# Substitutions in a minibinder against a conjugal transfer protein

The target is a conjugal transfer protein from Gammaproteobacteria.

Target sequence: MKRKLALIAVTAILSIQPAHAKDACKTVLCMAGMVQGAGVVSGCSGAVGDYFSIIKFKNGKFSPSRTASARGSFLNSCPSHSGWASTINSQYGRMRSFGF

Starting minibinder: SMEELLAEIFANIYIKGRKKGKTFEEIISKLRNILKSIEDIDKEKFIKSVKKLSSKINYQIYEDILKIIKRIKQ

Predicted starting complex, target first:
Amino acid sequence: MKRKLALIAVTAILSIQPAHAKDACKTVLCMAGMVQGAGVVSGCSGAVGDYFSIIKFKNGKFSPSRTASARGSFLNSCPSHSGWASTINSQYGRMRSFGF
Amino acid sequence: SMEELLAEIFANIYIKGRKKGKTFEEIISKLRNILKSIEDIDKEKFIKSVKKLSSKINYQIYEDILKIIKRIKQ
Repeated sequence: MKRKLALIAVTAILSIQPAHAKDACKTVLCMAGMVQGAGVVSGCSGAVGDYFSIIKFKNGKFSPSRTASARGSFLNSCPSHSGWASTINSQYGRMRSFGF
Repeated sequence: SMEELLAEIFANIYIKGRKKGKTFEEIISKLRNILKSIEDIDKEKFIKSVKKLSSKINYQIYEDILKIIKRIKQ
């Protein structure tokens, strides 16, 4: 049981381990484009889907606040672009699904 | 690649903005906002990606996007 090596190592930096997961920086780019009016460009459908596939429940019911939190944490894992997370989430973070 | 995605995003914002009557400066503001969030983009690869789009969009739109990129770099 170690303390955080801070390094780490784990550091996200390298941690591409969660990289088998969704690509946070690609998702930030694609969602920022949506906020700015680009729509879902052809290379963005997977990344947009990854954002909306993050869904949280409380007591068996969809939780908009927990969902927005989880989506924000995902976007903030992109180290260079955390400022977009709040803007993206204010528009999309509490939605159960995309498709107005 | 991120550069190719950014190029497609730029083109879509420009084309849709012009269809909606937005001014050149309004479109530049939107594109600059996106660039602020993406500091890791290889600008030469991005410009090459915009050039690849020239076969899919008319030449004047391509030239306008290049002018926008130059102004943002200032």

All structures and binding changes here come from computational prediction, and none is measured in the lab.

## L5S

What happens when serine replaces L5 in the starting binder's first helix?

The modelled interface deteriorates sharply. Leucine rests against target K26, L29, C30, G43 and C44, whereas the mutant has no reliably predicted binding arrangement. A small polar side chain probably cannot cover this largely nonpolar patch. The starting design remains the parent sequence, the one each mutant is built from and compared with.

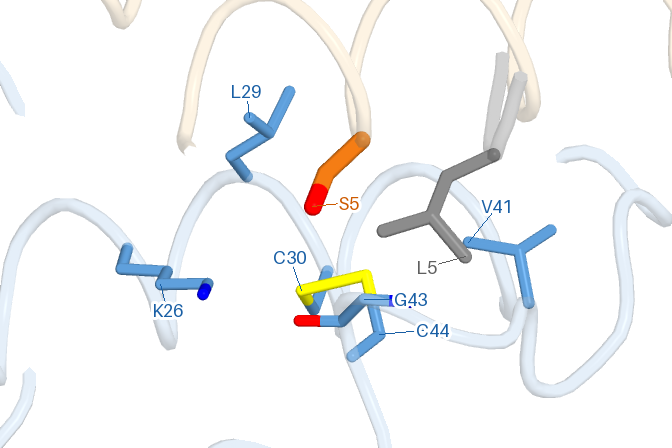
L5S beside target K26, L29, C30 and C44, with the old side chain gray, the new one orange and target residues blue. Dashes in these pictures mark polar contacts in a single prediction; only those that persist from model to model count as bonds in the text.

## N33K/I38F

How does the binder fare with lysine at 33 in helix 2 and phenylalanine at 38 in the following loop?

Predicted affinity increases, and this mutant becomes the parent sequence. Position 33 only grazes target Q36 and W84, before and after. I38 contacts target L29, while F38 also reaches V28 and H81. Wider coverage by the aromatic ring is a plausible cause, although neither substitution is tested alone.

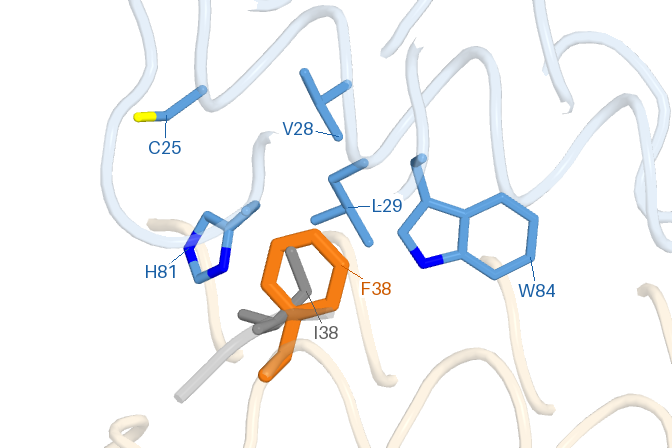
I38F with target V28, L29, H81 and W84.

## I9W

What does tryptophan do in place of I9 in helix 1?

The predicted effect is strongly negative, so I9 stays. Isoleucine fits against target L29, A38 and V41, but with tryptophan the binder cannot be placed with confidence. The site seems too tight for so large a ring.

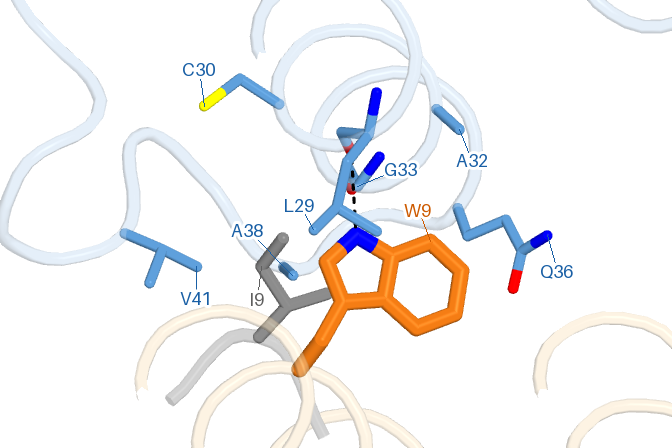
I9W among target L29, G33, A38 and V41.

## M2H/I13A

What follows from histidine at 2 and alanine at 13, both in helix 1?

Predicted affinity decreases, and the pair is dropped. H2 keeps methionine's contact with target L29 but exchanges K26 for C25. A13 retains target A38 and loses Q36. Both substitutions reduce hydrophobic surface, so either could be responsible.

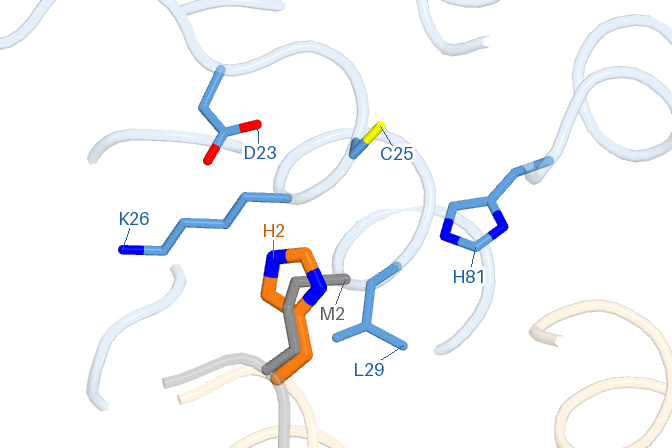
M2H near target C25, K26 and L29.

## K30Y

How does tyrosine compare with K30 in helix 2?

The modelled interface deteriorates, and lysine is retained. Both residues lie against target Q36, so the contacts do not explain the difference.

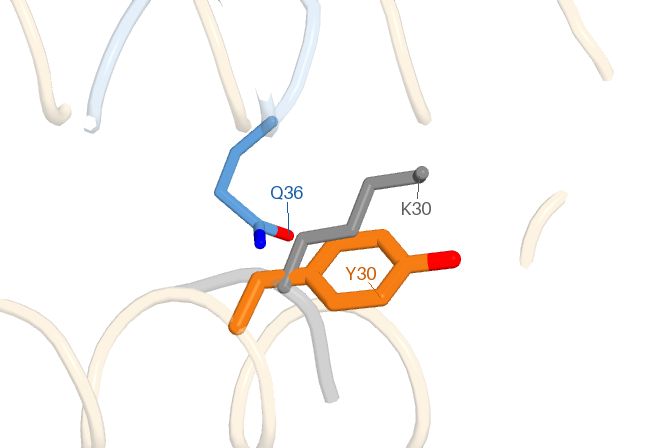
K30Y next to target Q36.

## L6A/K33I

What results from pairing alanine at 6 in helix 1 with isoleucine at 33 in helix 2?

Predicted affinity is about the same, and the parent sequence stands. Alanine keeps little of leucine's contact with target L29, and binder K16 loses its hydrogen bond to the target A38 backbone. Meanwhile, I33 settles against target W84, and binder F38 gains target A32 and W84. These gains and losses may cancel.

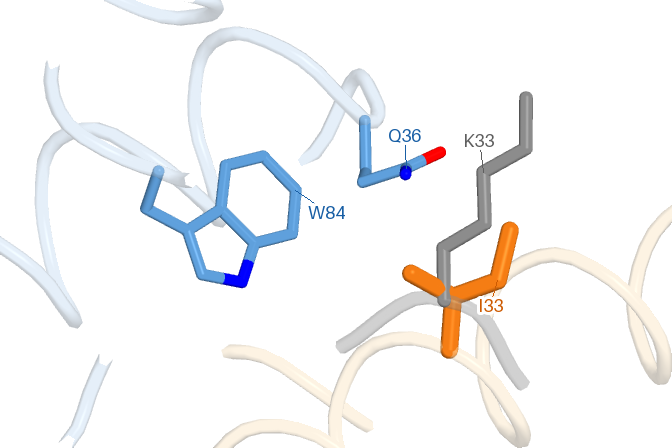
K33I alongside target Q36 and W84.

## I13Y/I34H

What if I13 in helix 1 becomes tyrosine and I34 in helix 2 becomes histidine?

Predicted affinity decreases steeply, and neither substitution is kept. In the parent sequence both isoleucines meet target Q36, with I13 also on A38 and I34 on W84. The mutant yields no dependable model of the complex. Bulkier, more polar rings may fit poorly here, but their separate effects are unknown.

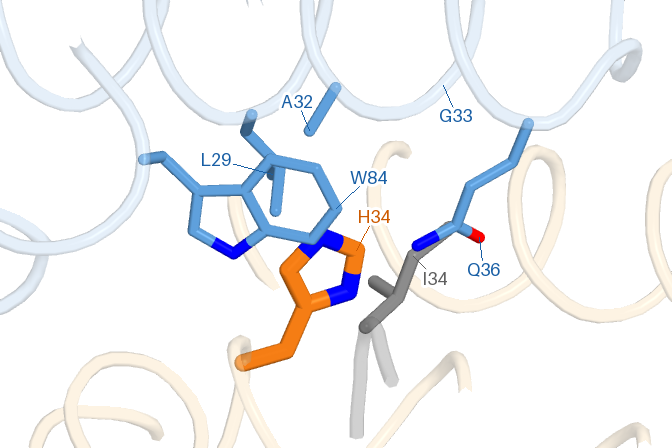
I34H with target A32, G33, Q36 and W84.

## K33N/D40G

What comes of restoring asparagine at 33 while changing the binder's loop residue D40 to glycine?

The predicted effect is negative, so the mutant is set aside. Position 33 loses its faint contact with target Q36, position 40 no longer brushes target S80 and H81, and binder I34 loses target W84. Glycine might loosen the loop, though the pair does not isolate that effect.

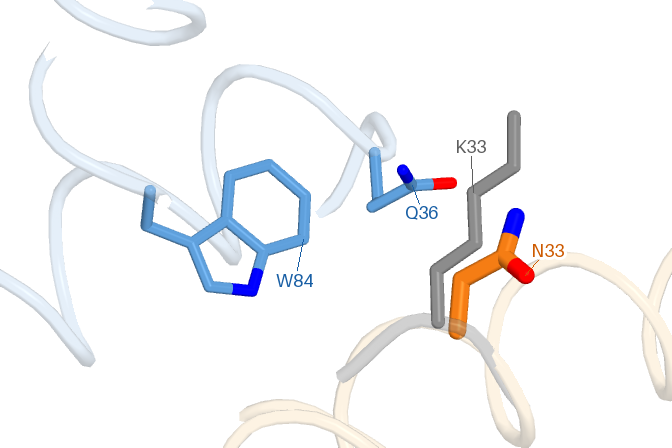
K33N beside target Q36 and W84.

## K33S

How does serine alone perform at position 33 of helix 2?

The predicted effect is roughly neutral, and K33 stays. Serine forms a hydrogen bond to target Q36, where lysine only skims Q36 and W84. A peripheral hydrogen bond may bring little because it competes with water.

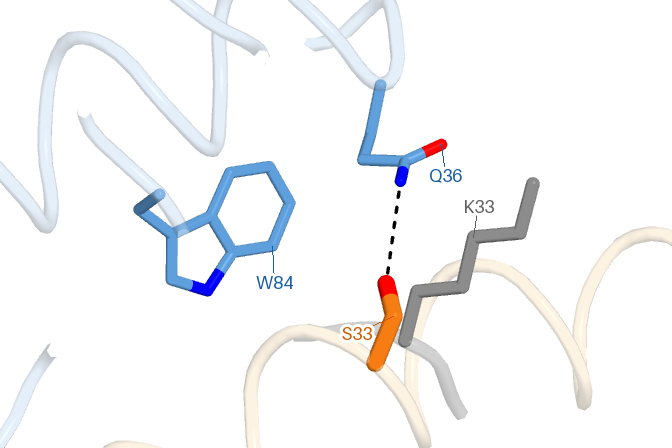
K33S near target Q36 and W84.

## E8D

What is the effect of shortening E8 in helix 1 to aspartate?

Predicted affinity hardly moves, leaving the parent sequence in place. Glutamate lies against target V41 and hydrogen-bonds to both the side chain and backbone of S42. Aspartate keeps only a light touch on V41, which suggests that those bonds contribute little.

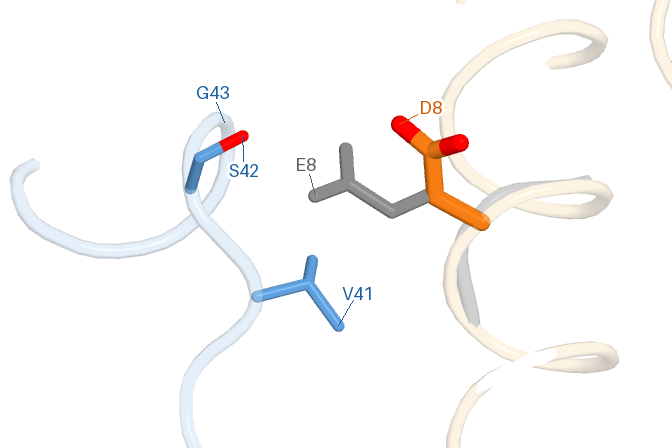
E8D with target V41, S42 and G43.

## I34G

How does the design respond to glycine at 34 in helix 2?

The modelled interface deteriorates severely, so I34 remains. Isoleucine presses against target Q36 and W84, which glycine scarcely reaches. The substitution probably costs both nonpolar packing and helix stability.

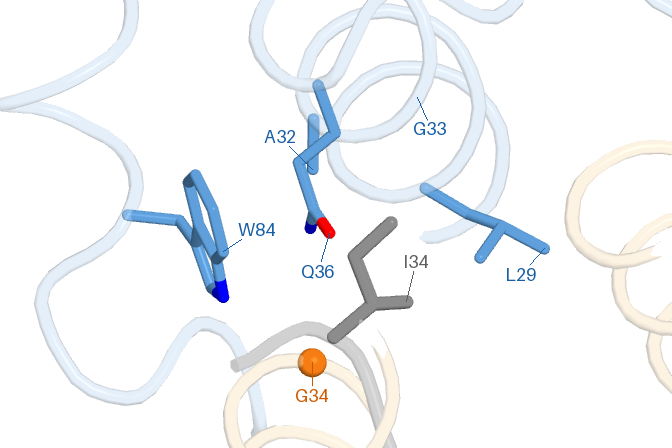
I34G among target L29, A32, Q36 and W84.

## I13V

What happens when I13 in helix 1 is trimmed to valine?

The modelled interface improves, and V13 enters the parent sequence. Valine preserves the contacts with target Q36 and A38, unlike the earlier alanine. Binder I9 gains target G33, while binder E8 loses a hydrogen bond to target S42. The slightly smaller side chain may let the helix seat more comfortably.

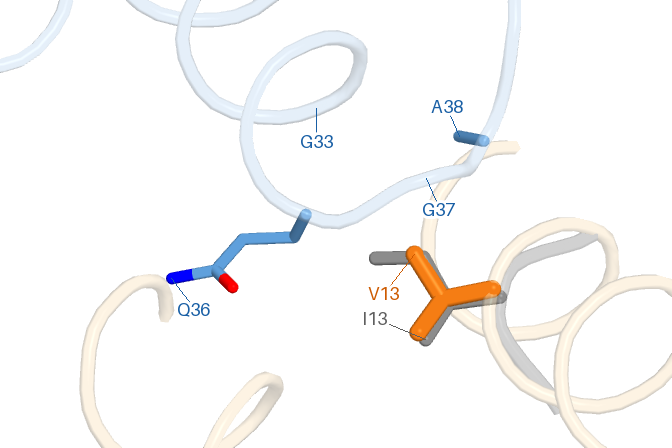
I13V beside target G33, Q36 and A38.

## G17Q

What does glutamine do in place of G17, farther along helix 1?

Predicted affinity is essentially unchanged, and the substitution is not adopted. Glycine makes no consistent contact, and glutamine just reaches target Q36 and G37. Binder I9 loses target G33, so that contact alone seems unlikely to explain the benefit of V13.

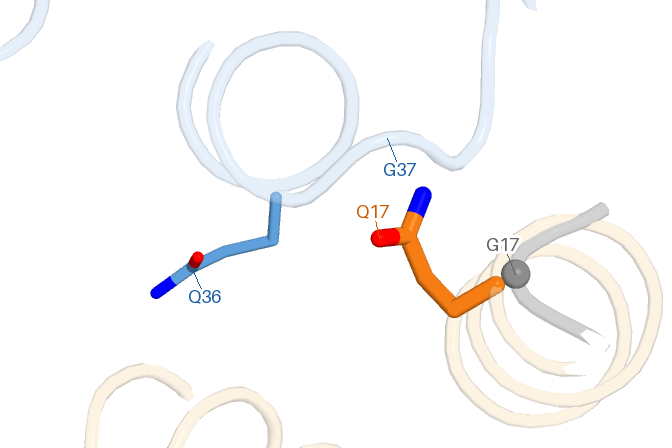
G17Q near target Q36 and G37.

## S37T/F38W

How do threonine at 37, at the end of helix 2, and tryptophan at neighboring position 38 fare together?

Their predicted effect is negative, and both are discarded. T37 keeps serine's hydrogen bonds to target H81 and W84 and adds packing against W84. W38 keeps target V28, L29 and H81 and adds a hydrogen bond to H81. Binder E8 also regains its bond to target S42. These contacts do not account for the decline, though the added bulk may strain the fit.

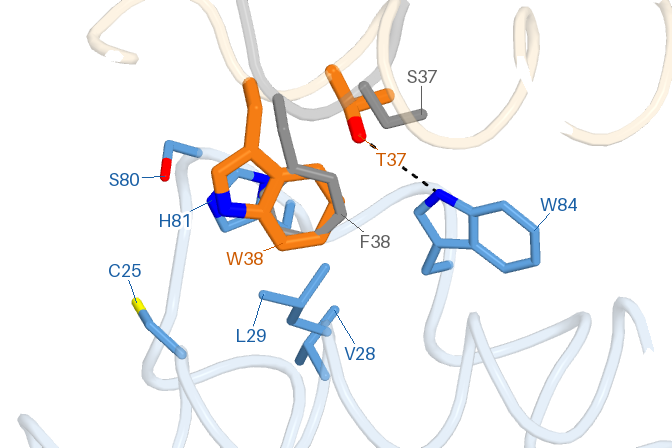
S37T/F38W with target V28, L29, H81 and W84.

## E8M/S37K

What if methionine replaces E8 in helix 1 and lysine replaces S37 in helix 2?

Predicted affinity decreases, so the parent sequence is retained. M8 touches target S42 as well as V41. K37 gives up the hydrogen bonds to target H81 and W84, instead bonding to the S82 backbone and lying along S82 and W84. Serine may suit this spot better, but methionine could also contribute to the loss.

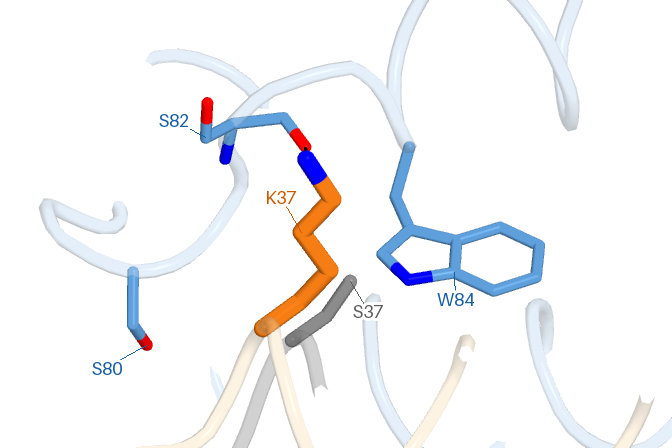
S37K alongside target S80, S82 and W84.

## A11V

How does valine compare with A11 in helix 1?

The predicted effect is positive, and V11 is carried forward. Neither residue makes lasting contact with the target. Binder E8 gains hydrogen bonds to target S42 and the G43 backbone, but its bonds have not tracked earlier outcomes. The benefit is presumably indirect, perhaps through a shift of the helix.

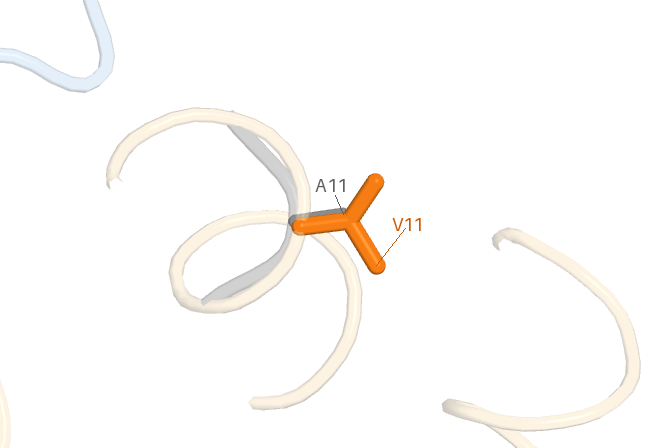
A11V, with no target residue close enough to draw.

## L5Y/L6P

What follows when adjacent leucines in helix 1 become tyrosine and proline?

Predicted affinity decreases greatly, and both leucines stay. Y5 adds target L29, C30 and C44 to leucine's K26 and G43, and P6 still meets L29. Binder I9 trades target G33 for C30 and C44, while binder M2 loses target L29. Proline, which lacks a backbone NH, may disrupt the helix despite the broader contact, although crowding by tyrosine is also possible.

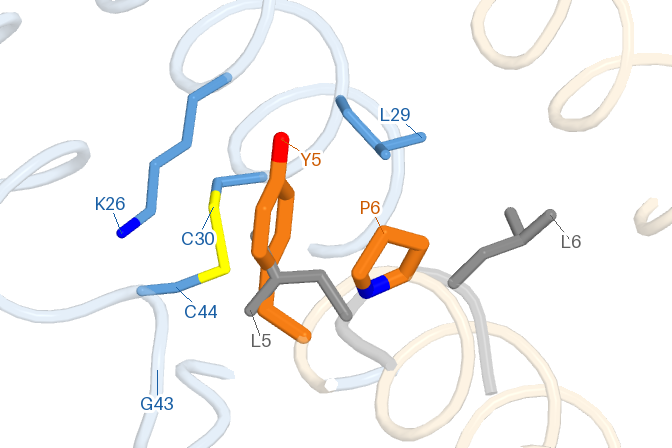
L5Y/L6P with target K26, L29, C30, G43 and C44.

## I9V

What is the effect of valine at position 9 in helix 1?

The modelled interface deteriorates, and isoleucine is kept. I9 spans target L29, G33 and V41, whereas valine reaches only L29. Binder L5 picks up target C30 and C44, apparently without compensating. Together with I9W, this suggests a site with a narrow size preference.

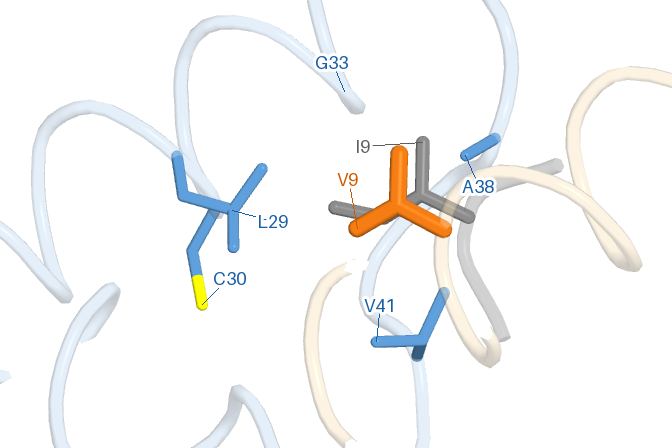
I9V among target L29, G33 and V41.

## A11V/I13V/N33K/I38F

The best design carries these four substitutions. Its interface is modelled with confidence, and its predicted affinity is far higher than that of the starting binder.

Final sequence: SMEELLAEIFVNVYIKGRKKGKTFEEIISKLRKILKSFEDIDKEKFIKSVKKLSSKINYQIYEDILKIIKRIKQ

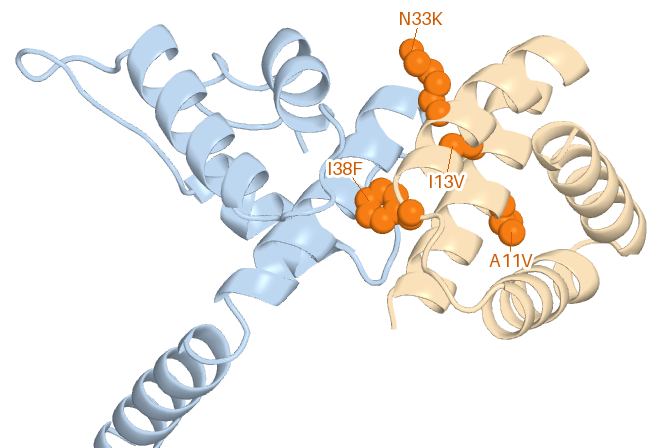
The final complex, with the target pale blue, the binder pale orange and the A11V/I13V/N33K/I38F side chains as orange spheres.

## What the target wants from a binder

The predictions favor hydrophobic side chains of well-matched size. The clearest anchors are binder L5 against target K26 and G43, I9 against target L29, G33 and V41, and I34 against target Q36 and W84. Valine is preferred at binder position 13, beside target Q36 and A38, and at 11, outside the contact surface. Binder F38 over target V28 and L29 is favored together with K33. Binder S37, hydrogen-bonded to target W84, also appears suitable, though that evidence comes from paired substitutions. Binder positions 8, 17 and 33 tolerate some variation.

The predictions argue against serine at binder position 5, tryptophan or valine at 9, tyrosine at 30 and glycine at 34. Paired mutants also suggest caution with proline in helix 1 and with extra bulk at 13, 34, 37 and 38. Added contacts or hydrogen bonds alone do not reliably raise predicted affinity.